# Reshaping a nanobody interface with a snake C-type lectin domain

The starting design was a 118-residue nanobody (VHH), modelled against a helix and the neighbouring strands and loops of a snake protein, C-type lectin domain family 2 member B-like.

Target sequence: MLENRTKEEAALWQWKILTLTEIFRDLQIGKVLNCSICKIQWMQLSKKCYFFRNREMNWYSSQAFCQEENADLMVVTSKEEMQFLKFHASMQYYLDPKRYQYDKFWIGLAYDIVERRWLWIDGTAFKPSRYGALGDHGCAYVQNESLRSQPCGDVAKSICETTVQFGWSI

Starting nanobody: QVQLVESGGGLVQPGGSLRLSCAASGFTISSYVVNWYRQVPGQGLEWVTSINEEGITSYADSVKGRFTVSRDNPKSTVSLQMNSLKPEDTGVYYCMAMPIHNSRDQHWGQGTQVTVSS

Here is the predicted structure of the unmutated complex.
Amino acid sequence: MLENRTKEEAALWQWKILTLTEIFRDLQIGKVLNCSICKIQWMQLSKKCYFFRNREMNWYSSQAFCQEENADLMVVTSKEEMQFLKFHASMQYYLDPKRYQYDKFWIGLAYDIVERRWLWIDGTAFKPSRYGALGDHGCAYVQNESLRSQPCGDVAKSICETTVQFGWSI
Amino acid sequence: QVQLVESGGGLVQPGGSLRLSCAASGFTISSYVVNWYRQVPGQGLEWVTSINEEGITSYADSVKGRFTVSRDNPKSTVSLQMNSLKPEDTGVYYCMAMPIHNSRDQHWGQGTQVTVSS
């Protein structure tokens, strides 16, 4: 419990240091800054921003929420994104007696019954050889370090993603 | 032109029933998941029910056993049967269609008012 809080604090601090280091380097070489940072409470990885929402909703409502923020449920396109996702998902832990388990986070991946395969919300195919196999129905979520599936009407937290906006925003 | 239109709202006494309809035009509803939401005064949107392309349904706890969602793909409609209505069911009811592919392309209706009062 205490160790998990320390890991979360260290990860956030590391992210802040990397961000400030990049800004400082650009200032030293006289580069015109495009201050590409995310909104308050959104995390940055490269050119994307991510929001880990604590409110539990079904998959459909989770995507609708992300759309209201001009974002989508997370689409994982690289190993680095998958590592980022799994690292931050593993830092989330409930302590109530019924919830002694890591939180579930919806991602933008659902089983297409017509195509009989998993598709990301951008229409690209899921590659089980890269990320492990899923079942043959439902919607995908991350729990701890595992990619899993459950019925889309069940509830989970969610992860929204969008492109980094130029300039400072609140 | 893609359009969803809700109908069937109105004023009803507690314990009464209403049947809402969501009619799609300009696209094929059969390949869409259809969701019902409601906006209660002073609150944000609340999810009510979903019906997927195979007709599998799910319901919010607050409406289970009282509401039934169904689809009629030949008529491009989805219906919400609301029984044993309570004053807390009052609100604007919206249907939303989300495609199986590219779920970013959501379609929303304009809403229909449901009022449950004496």

All structures and binding outcomes here were predicted by computer rather than measured. Numbering is sequential along each chain and follows no antibody scheme.

Nanobody V33 and N35 in CDR1, S50 in CDR2 and M98 in CDR3 surrounded target Y60. Framework Y37 hydrogen-bonded to target S61, while E53 and E54 in CDR2 lay against target I113. In CDR3, H101 hydrogen-bonded to target D112, and R104 formed a salt bridge with target D72.

Every replacement was made in the nanobody, and each design was compared with its template, the best design up to that point.

## 1. S50→I/S58→D

With S50→I/S58→D in CDR2, predicted binding was weaker. S50 had rested against target Y60, and S58 had grazed target G153. The design could not be placed reliably on the target, and the effects of the two replacements could not be separated.

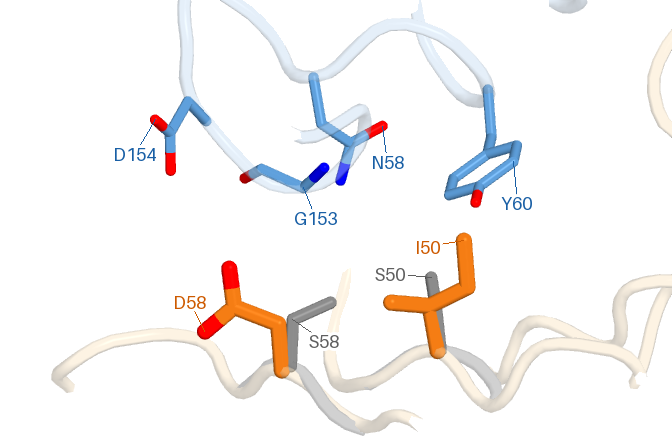
S50→I/S58→D is overlaid on the template's pose, with old side chains gray, new ones orange, and target N58, Y60, G153 and D154 blue. Throughout, dashed lines are the polar contacts of just the one model drawn; the text goes by what most predictions agree on, which may be fewer bonds.

## 2. N102→T

The CDR3 replacement N102→T was computed to be unfavorable. Asparagine had only brushed target I121, D122 and G123. These light contacts did not explain the loss, and the threonine design gave no dependable pose.

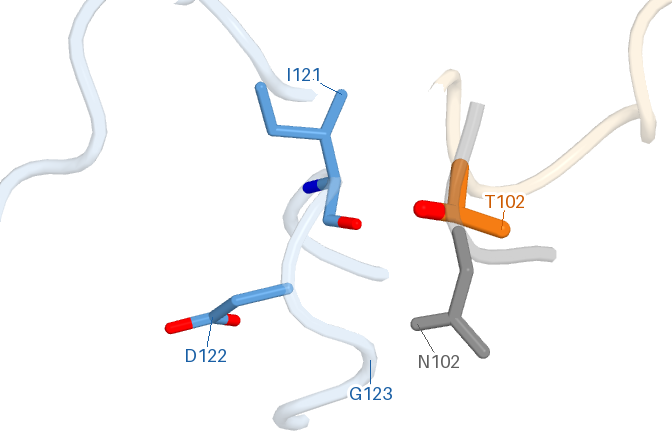
N102→T is overlaid on the template's pose beside target I121, D122 and G123.

## 3. P99→K

P99→K in CDR3 brought a predicted gain and entered the template. Neither residue touched the target consistently, so removing the rigid proline may have let the loop settle differently. Nanobody I100 gained contact with target W59, and H101 a hydrogen bond to the backbone of target A110, while S103 left target W59 and R104 left target D122.

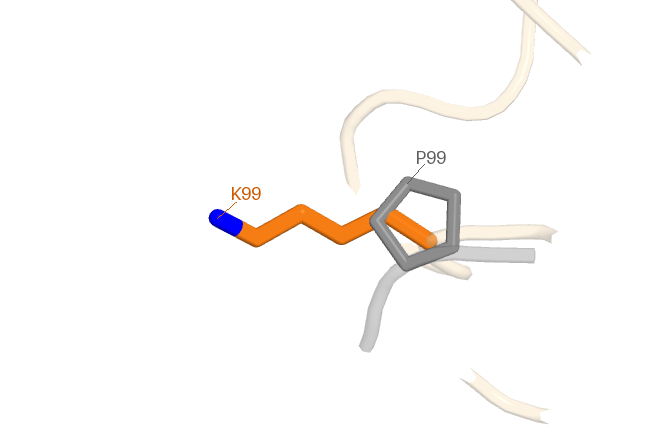
P99→K is shown with no target residue near enough to draw.

## 4. V33→S

Predicted affinity decreased sharply with V33→S in CDR1. Valine had pressed against the ring of target Y60, whereas the serine design had no reliable pose. A small, polar side chain probably could not supply the nonpolar surface suited to that ring.

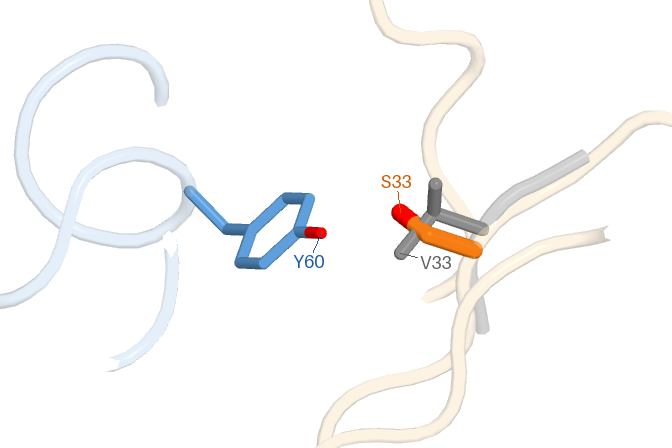
V33→S is shown beside target Y60.

## 5. R104→Y

R104→Y in CDR3 was predicted to be deleterious. Tyrosine lay against target Q67 and D72 and hydrogen-bonded to the latter, but arginine's salt bridge was gone. A neutral hydrogen bond apparently did not make up for the charge pair.

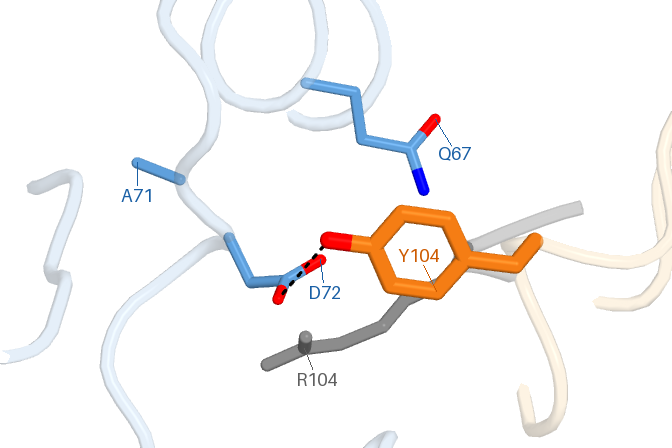
R104→Y appears with target Q67, A71 and D72.

## 6. E54→A

The CDR2 replacement E54→A was predicted to be neutral, and the template kept glutamate. E54 had leaned on target I113, which the shorter alanine scarcely reached, suggesting that this contact contributed little overall.

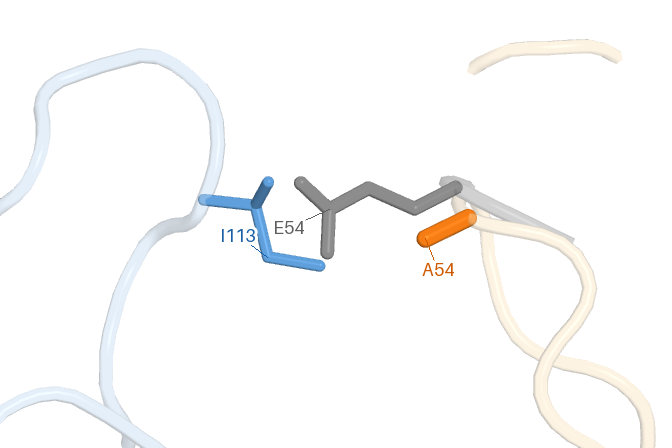
E54→A is shown next to target I113.

## 7. I100→N

I100→N in CDR3 produced a large predicted loss. Isoleucine had nestled against target W59 and Y60, and the new design could not be positioned with confidence. Asparagine is similar in size but polar, so it was probably a poor partner for these aromatic rings.

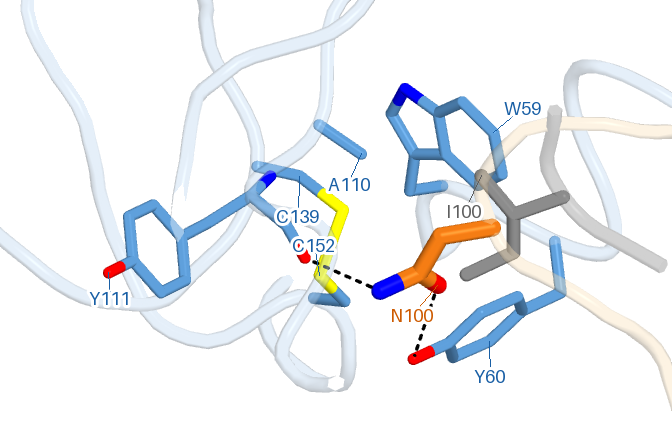
I100→N is shown among target residues including W59, Y60, A110 and Y111.

## 8. M98→W

Predicted binding was weaker with M98→W in CDR3. Methionine had touched target Y60 and Q63; tryptophan met target W59 and Q63, and the nanobody shifted. Its N35 and Y37 gained hydrogen bonds to target Q67, but Y37 lost its bond to target S61, and W47 and S50 parted from target N58 and Y60, respectively. The bulky ring seemingly could not fit the original arrangement.

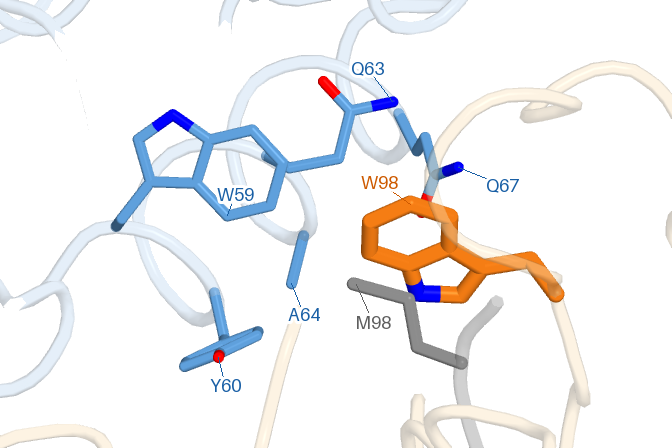
M98→W appears with target W59, Y60, Q63, A64 and Q67.

## 9. N52→E/R104→Q

Together, N52→E/R104→Q decreased predicted affinity. In CDR2, glutamate turned a glancing contact with target Y60 into packing and a hydrogen bond. In CDR3, glutamine gave up the salt bridge and only skimmed target Q67 and D72. Losing the charge pair was a plausible cause, as in design 5, but neither replacement was tested alone.

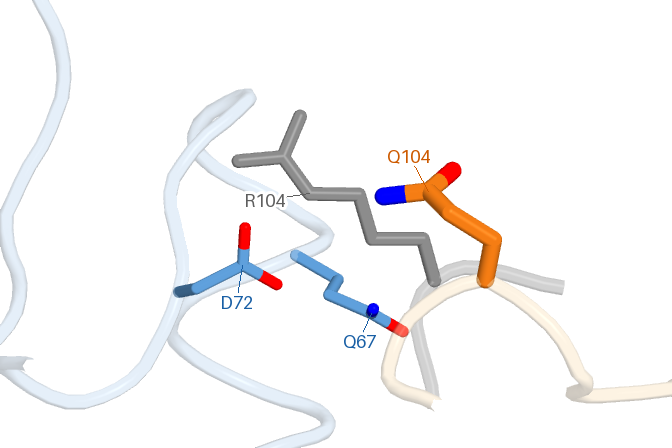
R104→Q is shown beside target Q67 and D72.

## 10. I100→P

I100→P was computed to be highly unfavorable. No trustworthy pose emerged once isoleucine was removed from beside target W59 and Y60. Although largely nonpolar, proline has less reach and restricts the backbone, and either property could have disrupted the fit.

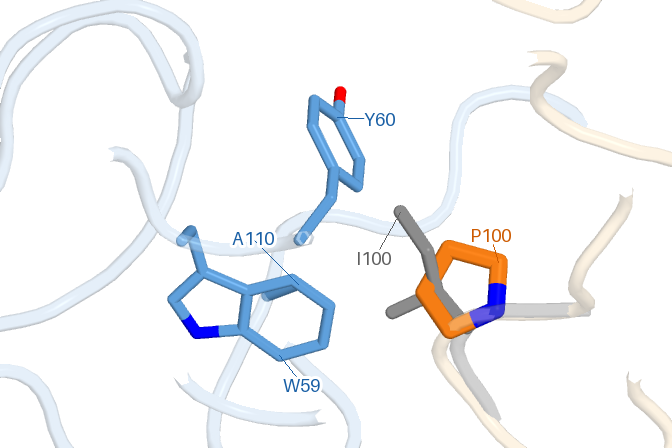
I100→P appears with target W59, Y60 and A110.

## 11. S103→A

Predicted affinity increased with S103→A in CDR3, and this design became the template. Serine had hydrogen-bonded to target Q63 and, through its backbone, to target Q67. Alanine instead tucked against target W59, Q63 and I121, and nanobody I100 reached target A110. The added nonpolar packing may have outweighed the lost hydrogen bonds, which included those from nanobody H101 to the backbone of target A110 and L119.

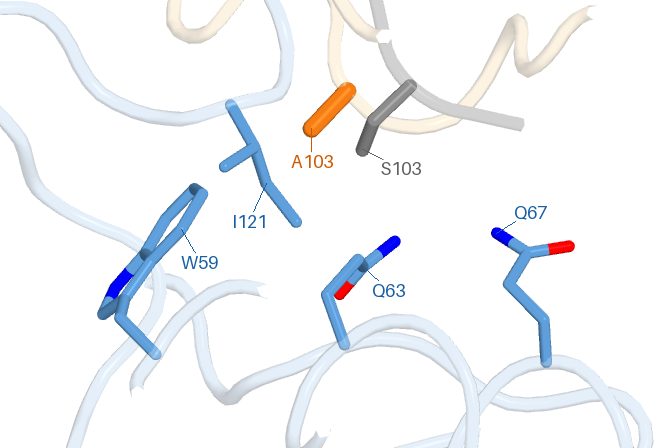
S103→A is shown among target W59, Q63, Q67 and I121.

## 12. Q106→R

Q106→R in CDR3 made predicted binding much weaker. Glutamine had lightly touched target Q63, A64 and Q67, and arginine hydrogen-bonded to the last of these. Nanobody H101 regained its bonds to the target backbone, but A103 lost target W59 and Q63, and I100 lost target A110. The long, charged side chain may have pulled the loop out of its packed arrangement.

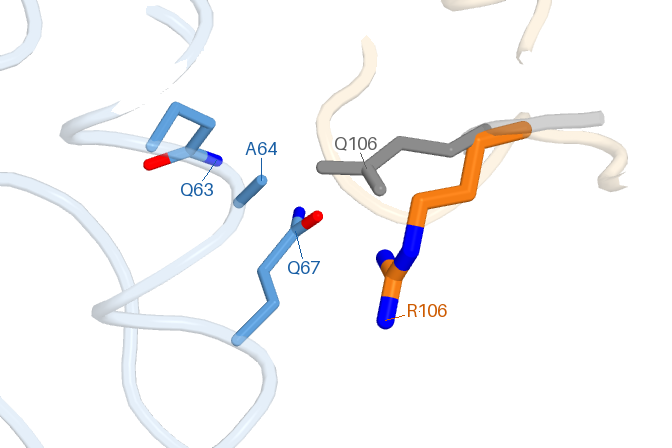
Q106→R appears beside target Q63, A64 and Q67.

## 13. R104→M

R104→M was predicted to be strongly deleterious. Methionine settled against target Q63 and I121, leaving no salt bridge to target D72, while nanobody I100 and A103 lost the same contacts as in design 12. Aromatic, polar and aliphatic substitutes had now all accompanied predicted losses, pointing to the importance of arginine's charge.

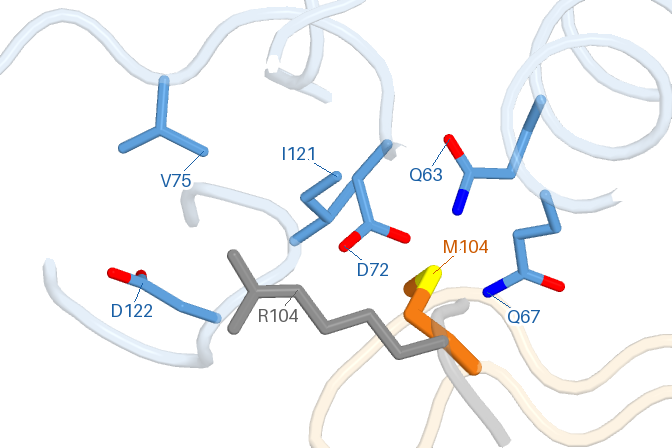
R104→M is shown with target residues including Q63, D72 and I121.

## 14. S58→H

The CDR2 replacement S58→H gave a predicted loss. Histidine rested on target G153, which serine had hardly reached. The closer contact offered no clear explanation for the outcome.

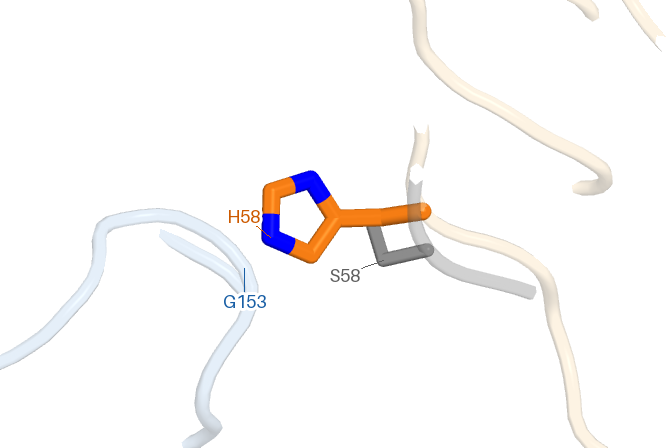
S58→H is shown next to target G153.

## 15. Q106→L

Q106→L was computed to be favorable and was carried into the template. Leucine sat against target A64 and Q67, where glutamine had made only light contact. The backbones of nanobody A103 and R104 also gained hydrogen bonds to target Q63 and Q67, respectively. Leucine probably matched the methyl group of target A64 better than polar glutamine or charged arginine did.

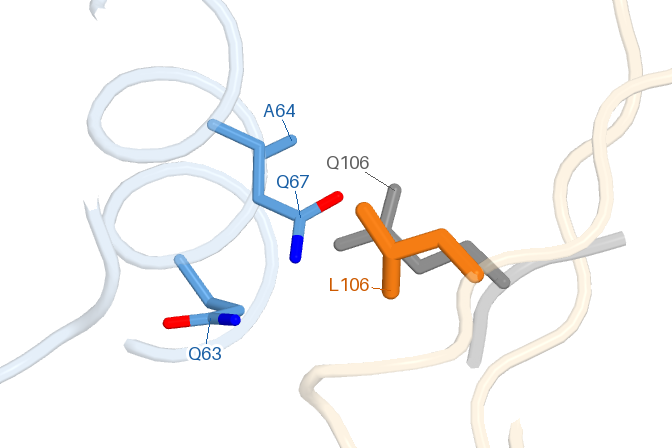
Q106→L appears beside target Q63, A64 and Q67.

## 16. N102→R/A103→S

With N102→R/A103→S in CDR3, predicted binding was stronger, and both replacements joined the template. Asparagine had just grazed target I121. Arginine made a backbone-to-backbone hydrogen bond with that residue, lay against target G123 and formed a salt bridge with target E115, although it also approached the positive charge of target R117.

The restored serine surrendered alanine's packing, keeping only a faint contact with target I121. Arginine's new interactions may have compensated, but the paired change did not isolate either contribution.

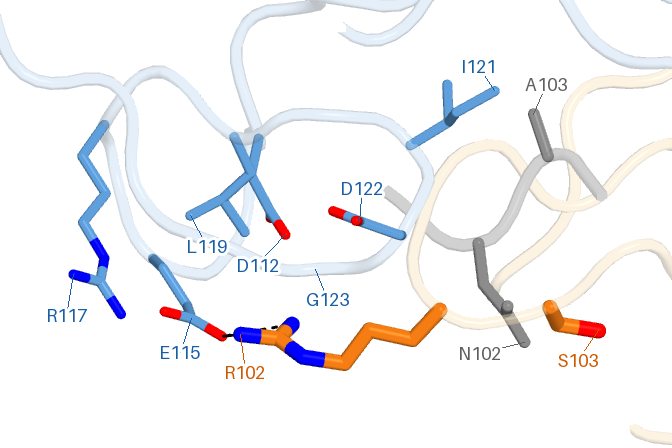
N102→R/A103→S is shown with target residues including E115, R117, I121 and G123.

## 17. I100→L

Predicted affinity decreased with I100→L, so isoleucine stayed. Leucine kept the contacts with target W59 and Y60 and added target A110, while nanobody H101 gained a hydrogen bond to target D112. These contacts did not account for the loss, though the results with asparagine, proline and leucine together suggested a preference for isoleucine's particular shape.

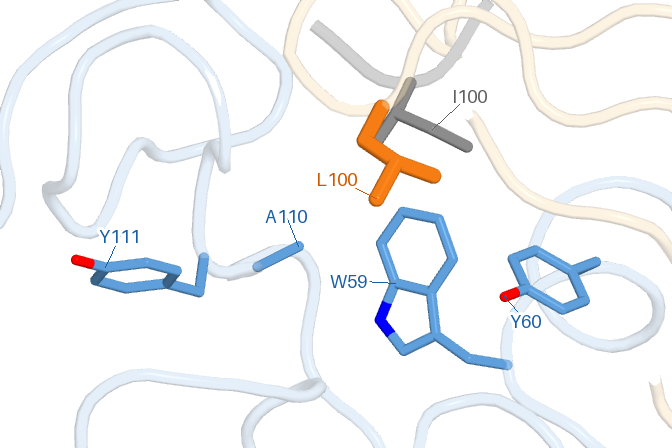
I100→L appears with target W59, Y60, A110 and Y111.

## The resulting nanobody and the target's preferences

Design 16 was the best overall, with a confidently modelled interface and much stronger predicted binding than the starting design. It carried P99→K/N102→R/Q106→L, position 103 having returned to serine.

Final nanobody: QVQLVESGGGLVQPGGSLRLSCAASGFTISSYVVNWYRQVPGQGLEWVTSINEEGITSYADSVKGRFTVSRDNPKSTVSLQMNSLKPEDTGVYYCMAMKIHRSRDLHWGQGTQVTVSS

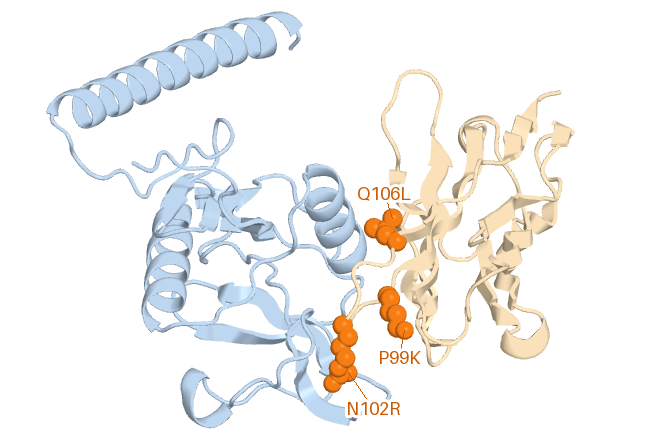
The final complex is shown with the target pale blue, the nanobody pale orange and the side chains that differ from the start as orange spheres.

The predictions favored a closely fitted nonpolar core around target W59 and Y60, supplied by nanobody V33, M98 and I100, with leucine at 106 covering target A64. Around this core they favored arginine at 104 opposite target D72 and, alongside serine at 103, arginine at 102 opposite target E115. Nanobody Y37 and H101 provided hydrogen bonds but were never varied. Lysine was preferred to proline at 99, apparently through its effect on the loop.

The predictions disfavored serine at nanobody position 33, added bulk at 58 or 98, arginine at 106, loss of the positive charge at 104, and every tested departure from isoleucine at 100.